Side-chain replacements in a minibinder against a cold-shock protein

The target was a cold-shock protein from a Betaproteobacteria bacterium.

Target sequence: MPTGIVRSFNVKHGYGFIRPDDGSKDLFVHSGTVKRAGLKPLCENQRLSYDVRSELDGRRSAVDLKAV

Starting binder sequence: SEKEMEKKIEKVAKKVIKLVEKGEEDKAKTEIRKFVKKYAKTKKEKLRLKGRIFMSAISILFREGYSDRIAELAAKVDSVIFGDNN

Co-folded model of the target and the binder:
Amino acid sequence: MPTGIVRSFNVKHGYGFIRPDDGSKDLFVHSGTVKRAGLKPLCENQRLSYDVRSELDGRRSAVDLKAV
Amino acid sequence: SEKEMEKKIEKVAKKVIKLVEKGEEDKAKTEIRKFVKKYAKTKKEKLRLKGRIFMSAISILFREGYSDRIAELAAKVDSVIFGDNN
Repeated sequence: MPTGIVRSFNVKHGYGFIRPDDGSKDLFVHSGTVKRAGLKPLCENQRLSYDVRSELDGRRSAVDLKAV
Repeated sequence: SEKEMEKKIEKVAKKVIKLVEKGEEDKAKTEIRKFVKKYAKTKKEKLRLKGRIFMSAISILFREGYSDRIAELAAKVDSVIFGDNN
């Protein structure tokens, strides 16, 4: 199951980035996904597990977030 | 049309990324201000358009292979689009 750490999270604008533990490229995360997971706004260096979704516009996103 | 507007948004987003990469953030702010003033009238419309430009910029950063710089450049683009001078 993919895991990584929050690199940054902008609470005001509702987005952030996760750095995967496996060294792959950073993932996009938006606040809606955080809320659907039942989590508080993310903090830098917070550890999560997630699934990866490829978006049509070229983004790769972290979805189905869980605290670890 | 929405297709034409999407192309305009992508064009300005790409221009902003290039200006930010060069350290020309004041010029990038000016480009955003001009674009938003031209295509949006109300405060709500301007904010929505800024959000569309920002998301287009994020998409470009992923597609163009900015690798480990994506979060850094996204933060600079965010500041340019949503900063106090815009």

All structures and outcomes described here were predicted by computation, and none was measured in an experiment.

1. The first trial changed the binder's Phe54 to Tyr, Met55 to Leu and Phe62 to Tyr, all in helix 3. Phe54 had rested against the target's Tyr15, Met55 against its Phe28 and Arg59, and Phe62 against its Phe17, Phe28 and Arg59. The variant was far less likely to bind, by the model, and the starting design remained the running best. No reliable binding arrangement emerged, so the loss could not be traced to any one of these conservative replacements.

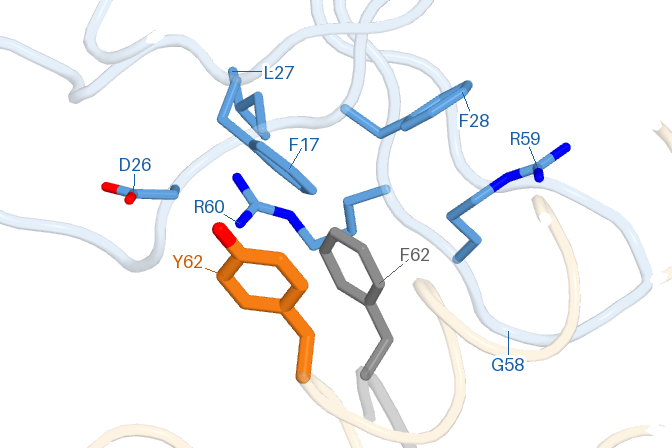
Binder Phe62 to Tyr near target Phe17, Phe28 and Arg59, with the old side chain gray, the new one orange and target residues blue. Throughout, dashed lines are the polar contacts of just the one model drawn; the text goes by what most predictions agree on, which may be fewer bonds.

2. Again in helix 3, Met55 to Arg and Ser59 to Thr were combined with Phe62 to Tyr. Met55 and Phe62 had shared the target's Phe28 and Arg59, while Ser59 had hydrogen-bonded to the backbone of its Asp57. Computed binding went down sharply. Thr59 bonded to target Asp57, and Tyr62 added hydrogen bonds to the target backbone at Asp26 and Phe28, but the binder's Arg63 lost its hold on Asp57. Arg55 lay close to target Arg59, and repulsion between these positive charges may have outweighed the new bonds.

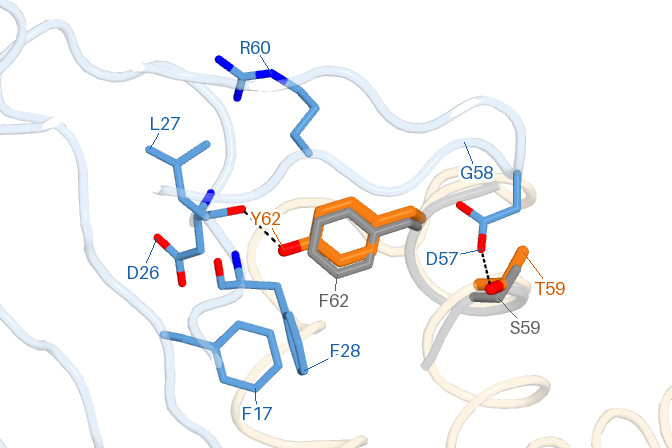
Binder Phe62 to Tyr and Ser59 to Thr, with target Phe17, Asp26, Phe28 and Asp57.

3. Phe62 to Ile was tried alone, removing the binder ring that had met the target's Phe17, Phe28 and Arg59. The replacement was predicted to be strongly deleterious. The binder could no longer be placed with confidence, which suggested that greasiness alone was insufficient here. A short, branched side chain probably could not cover the two target phenylalanines as a broad, flat ring did.

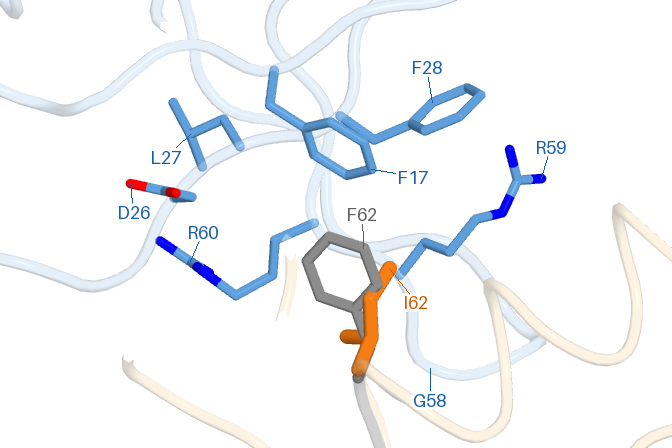
Binder Phe62 to Ile, overlaid on the earlier design's pose beside target Phe17, Phe28 and Arg59.

4. This trial changed Ile17 to Val in helix 1, Ser67 to Glu in the loop after helix 3, and Ala71 to Val in helix 4. Of these binder residues, only Ala71 had kept steady contact with the target, at Arg7 and Phe17. Computed binding went up, and the variant became the running best. Glu67 formed a salt bridge with target Lys25, and Val71 met the same partners as the alanine with a larger nonpolar surface. Elsewhere in the binder, Ile70 reached target Asp26, Ser59 shifted its hydrogen bond from the backbone to the side chain of target Asp57, and Asp68 lost a backbone bond to target Arg7. The charge pair and the fuller packing were both plausible causes, though neither was isolated.

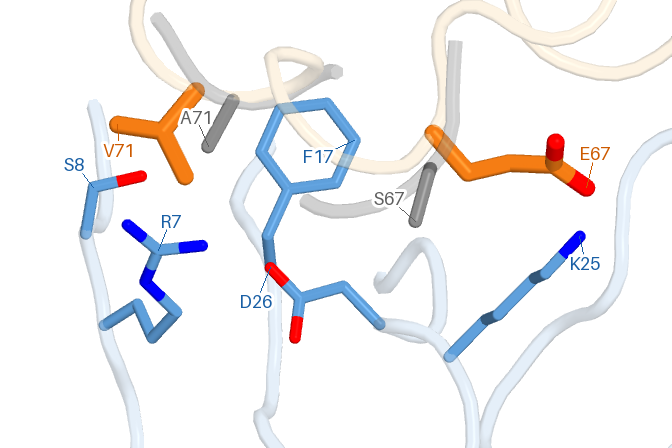
Binder Ala71 to Val and Ser67 to Glu, with target Arg7, Phe17 and Lys25.

5. Three polar residues of the new running best were replaced: Ser59 to Ala, Arg63 to Glu and Asp78 to Pro. The first two had hydrogen-bonded to target Asp57 from helix 3, and Asp78 to target His13 and Tyr15 from helix 4. By the model, this design was much less likely to bind. It gave no dependable complex, but each change had a possible cost: alanine lacked the bonding hydroxyl, glutamate brought negative charge toward an aspartate, and proline could have distorted the helix.

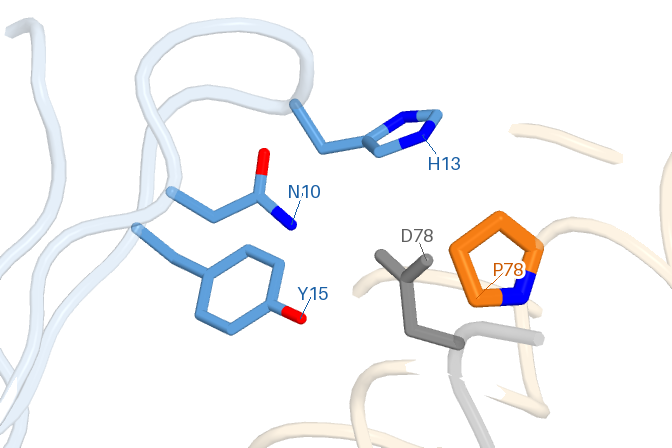
Binder Asp78 to Pro, with target Asn10, His13 and Tyr15.

6. Phe62 to Ile was next joined by Arg63 to Phe and, in helix 4, Ala75 to Gln. Phe62 had sat among the target's Phe17, Phe28, Gly58 and Arg59, Arg63 had lain along its Asp57 and Gly58, and Ala75 had only grazed its Tyr15. The set was predicted to be highly deleterious. The binder's position became uncertain, as it had with Ile62 alone. That replacement may have been enough to explain the result, leaving the effects of the other two unknown.

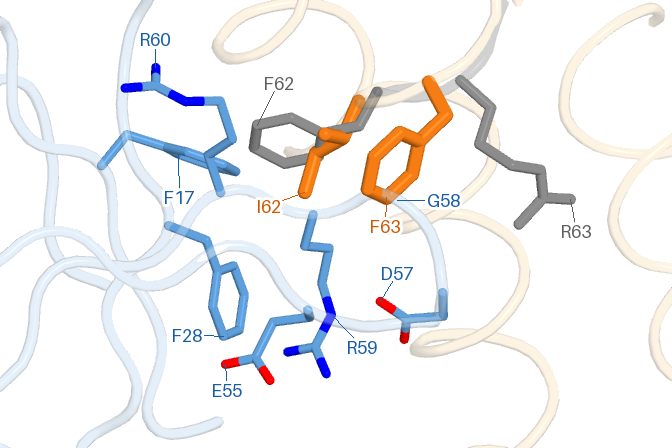
Binder Phe62 to Ile and Arg63 to Phe, superimposed on the earlier pose with target Phe17, Phe28, Asp57 and Arg59.

7. The binder received Phe54 to Trp, Glu67 to Ala and Ala75 to Asp. Phe54 and, marginally, Ala75 had touched target Tyr15, while Glu67 had paired with target Lys25. Computed binding fell steeply, and no well-defined interface remained to inspect. Alanine could not have kept the salt bridge, but the starting design had docked without it. Crowding by tryptophan or an unpaired charge beside Tyr15 therefore seemed likely to have contributed.

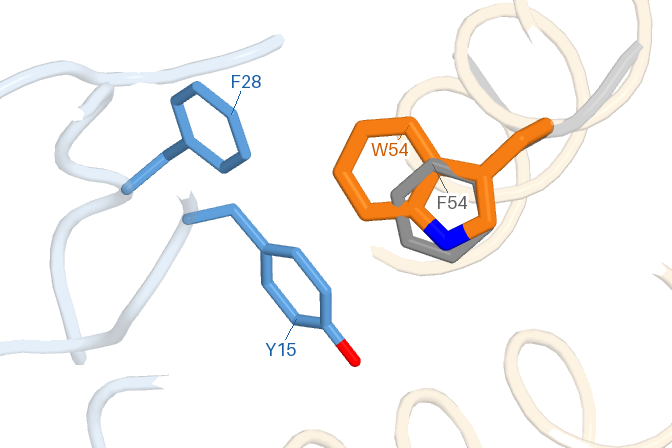
Binder Phe54 to Trp, laid onto the earlier pose near target Tyr15 and Phe28.

8. The replacements here were Phe62 to Glu, Val71 to Arg and Asp78 to Leu. The binder's Phe62 and Val71 had both covered target Phe17, with Val71 also meeting target Arg7, and Asp78 had bonded to target His13 and Tyr15. The model rated the variant far less likely to bind and found no convincing placement for it. The chemistry was probably mismatched in both directions, with charges facing an aromatic surface and a hydrocarbon facing hydrogen-bonding groups.

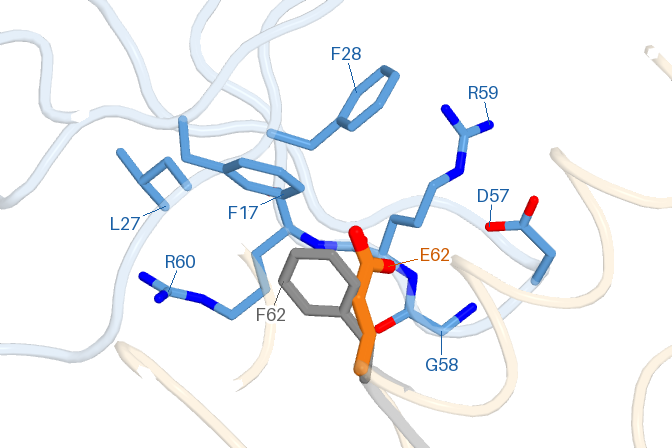
Binder Phe62 to Glu, overlaid on the earlier pose among target Phe17, Phe28 and Arg59.

9. Phe54 to Asn, Arg63 to Tyr and Ala75 to His were made together in the binder. Phe54 had leaned on target Tyr15, which Ala75 just brushed, and Arg63 had bonded to the backbone of target Asp57. The prediction was strongly deleterious, with no trustworthy contacts to examine. Asparagine may have offered Tyr15 too little nonpolar surface, and tyrosine removed a positive charge that had probably suited the acidic Asp57.

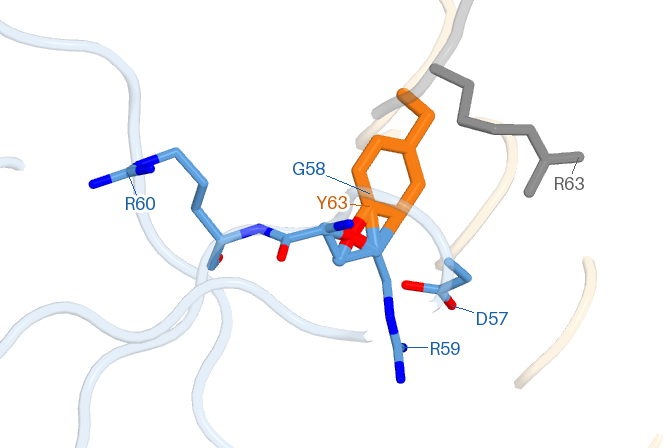
Binder Arg63 to Tyr, with target Asp57, Gly58 and Arg59.

10. Helix 3 was altered by Phe54 to His, Met55 to Ile and Arg63 to Met. On the target, Phe54 had contacted Tyr15, Met55 had contacted Phe28 and Arg59, and Arg63 had contacted Asp57 and Gly58. Computed binding went down by a wide margin, and the geometry of the complex was unresolved. Methionine kept much of arginine's length without its charge or hydrogen-bond donors, but the more polar ring at 54 or the branching at 55 could equally have been responsible.

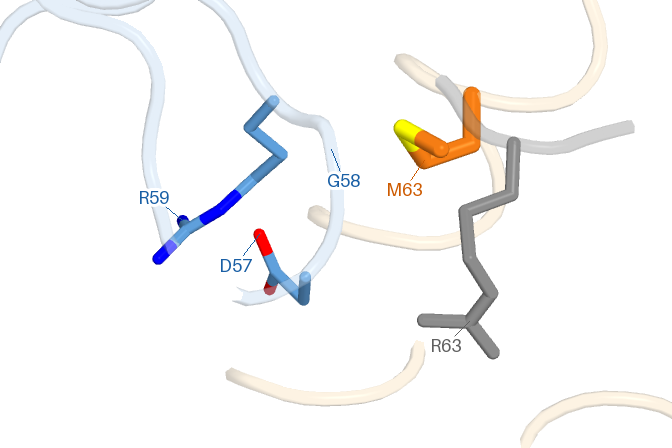
Binder Arg63 to Met beside target Asp57, Gly58 and Arg59.

11. A single replacement, Glu21 to Ala, was made in the binder's helix 1, at a position with no lasting target contact. It was predicted to be beneficial and was carried into the running best. Ala21 made no steady contact either. At the interface, binder Ser59 returned its hydrogen bond to the backbone of target Asp57, and binder Arg63 ceased to press against that residue. These small shifts did not explain the gain, although alanine's preference for helices may have steadied the fold.

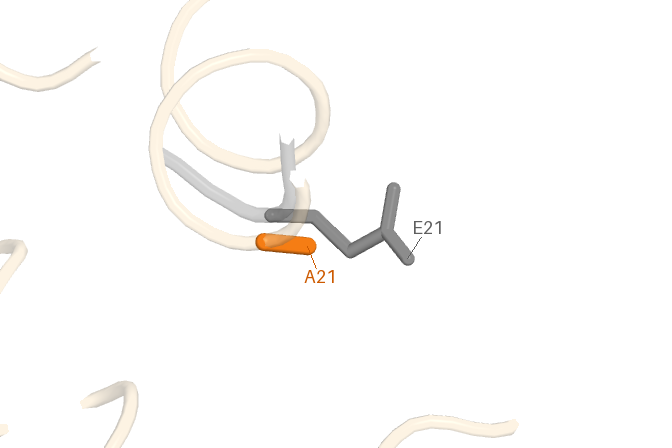
Binder Glu21 to Ala, with no target residue near enough to be drawn.

12. Phe54 to Leu and Phe62 to Tyr were combined with Gly83 to Ala in the binder's terminal loop. Phe54 had touched target Tyr15, Phe62 had touched target Phe17, Phe28 and Arg59, and Gly83 had lacked a regular partner. This variant was more likely to bind, by the model, and became the running best. Tyr62 kept the ring's contacts and added hydrogen bonds to the target backbone at Asp26 and Phe28. Leu54 still met Tyr15, while binder Ile58 gained target Tyr15 and Phe17 and, like binder Met55, left target Arg59. The new hydroxyl probably helped anchor the ring, but Tyr62 had also appeared in the losses of trials 1 and 2, so any benefit depended on, or could be overridden by, the accompanying replacements.

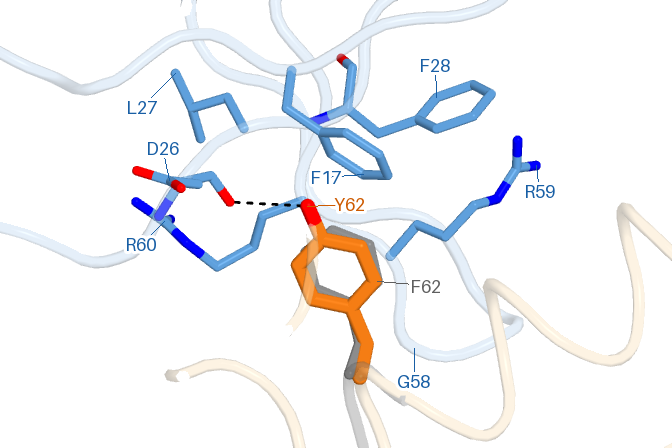
Binder Phe62 to Tyr, with target Phe17, Asp26, Phe28 and Arg59.

13. The updated running best was given Leu54 to Tyr, Tyr62 to Phe and Glu67 to Arg. Leu54 had lain against target Tyr15, Tyr62 had bonded to the backbone of target Asp26 and Phe28, and Glu67 had adjoined target Lys25. Computed binding dropped greatly, and the binder had no settled position. Because phenylalanine at 62 had supported earlier complexes, suspicion fell mainly on the other two replacements. Arg67 could have repelled Lys25, and Tyr54 had also been present in the loss of trial 1.

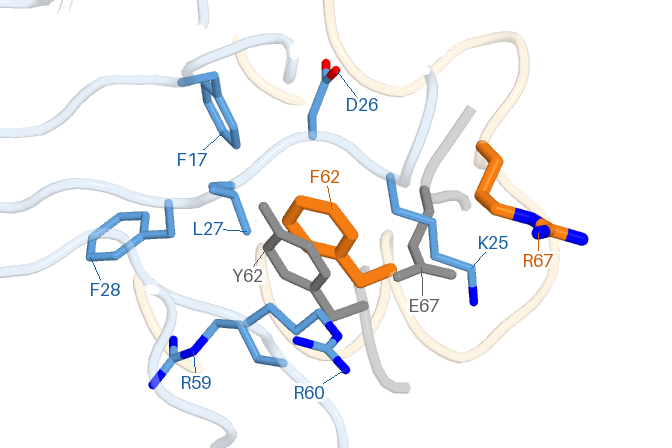
Binder Tyr62 to Phe and Glu67 to Arg, with target Phe17, Lys25, Asp26 and Phe28.

14. This trial changed the binder's Ile58 to Val, Tyr62 to His and Asp78 to Val. From helix 3, Ile58 had spanned target Tyr15, Phe17 and Phe28, sharing both phenylalanines with Tyr62, while Asp78 had hydrogen-bonded to target Asn10, His13 and Tyr15. Together the replacements were predicted to be severely deleterious. No credible complex was obtained, perhaps because the smaller side chains at 58 and 62 covered the aromatic surface poorly and valine could make none of the aspartate's side-chain bonds.

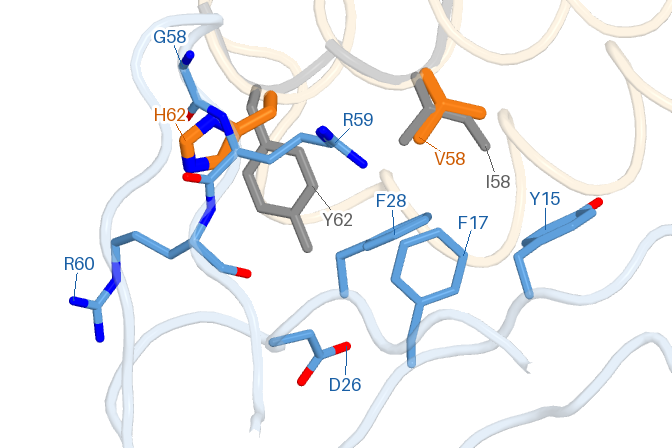
Binder Tyr62 to His and Ile58 to Val, superimposed on the earlier pose with target Tyr15, Phe17, Asp26 and Phe28.

15. Leu54 to Phe and Tyr62 to Phe restored two starting residues of the binder, alongside Met55 to Tyr. Leu54 had touched target Tyr15, Met55 had bridged target Tyr15 and Phe28, and Tyr62 had held the target backbone at Asp26 and Phe28. The design was less likely to bind than the running best, by the model, though it kept a defined interface. Phe54 met Tyr15, and Tyr55 lay against target Phe28 and His30. Phe62 extended to target Gly58 and Arg60 but made no backbone bonds, while binder Ile58 exchanged target Tyr15 and Phe17 for Arg59. This undid much of the rearrangement in trial 12, a likely reason for the decline, although the effect of Tyr55 could not be separated.

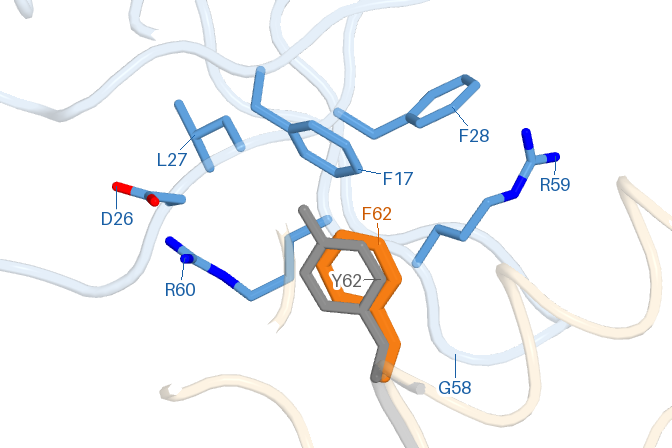
Binder Tyr62 to Phe among target Phe17, Asp26, Phe28, Gly58 and Arg60.

16. Met55 to Ile, Ser59 to Ile and Tyr62 to Pro were introduced along helix 3. Met55 had contacted target Tyr15 and Phe28, Ser59 had bonded to target Asp57, and Tyr62 had nestled among target Phe17, Phe28 and Arg59. Computed binding went far down, with no clear mode of association. Proline removed the ring and probably disturbed the helix, and isoleucine at 59 had no hydroxyl to offer Asp57.

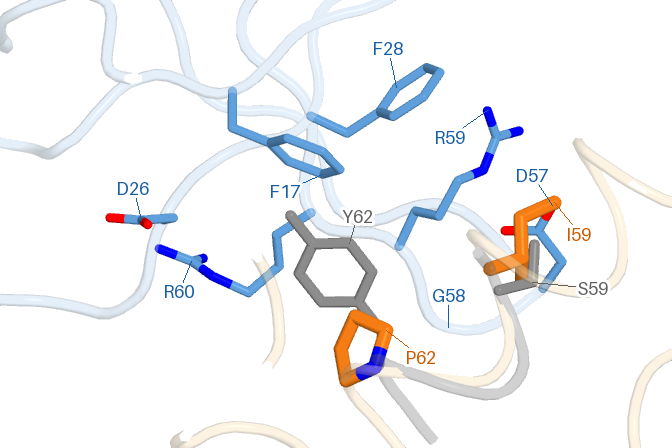
Binder Tyr62 to Pro and Ser59 to Ile, laid onto the earlier pose with target Phe17, Phe28, Asp57 and Arg59.

The best design overall came from trial 12. It carried Ile17 to Val, Glu21 to Ala, Phe54 to Leu, Phe62 to Tyr, Ser67 to Glu, Ala71 to Val and Gly83 to Ala. By the model, it was far more likely to bind than the starting design, and its interface was predicted with confidence.

Final binder sequence: SEKEMEKKIEKVAKKVVKLVAKGEEDKAKTEIRKFVKKYAKTKKEKLRLKGRILMSAISILYREGYEDRIVELAAKVDSVIFADNN

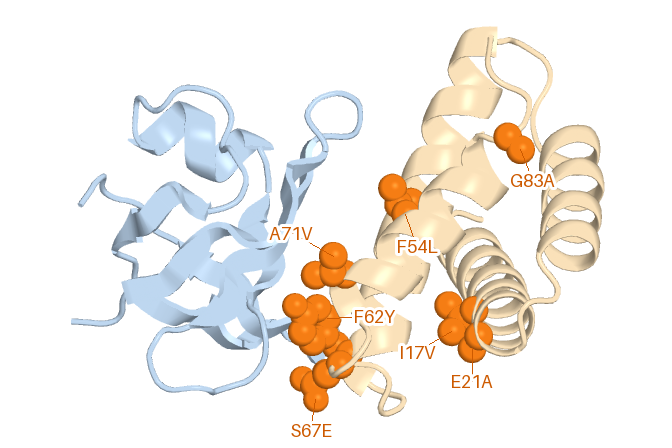
The whole final complex, with the target pale blue, the binder pale orange and the side chains that differ from the start as orange spheres.

The predictions favored a binder that covered the target's Tyr15, Phe17 and Phe28 with a largely nonpolar face built from helices 3 and 4. The clearest requirement was a six-membered aromatic ring at binder position 62, where the best design's tyrosine also bonded to the target backbone. Around it lay moderately sized hydrophobic residues, Leu54, Met55, Ile58, Ile70 and Val71, together with the small Ala74, while Phe82 met target His13. At the rim, the favored residues were polar: binder Ser59 and Arg63 toward target Asp57, the acidic Glu67 and Asp68 toward target Lys25, and Asp78 toward target Asn10, His13 and Tyr15.

The predictions argued most directly against exchanging the ring at binder position 62 for isoleucine. The other warnings were less certain because they came from combined replacements: positive charge near the target's Arg7, Lys25 or Arg59, proline in the contacting helices, polar or larger side chains at binder positions 54 and 75, and loss of the binder's Met55 or of its hydrogen-bonding groups at 59, 63 and 78.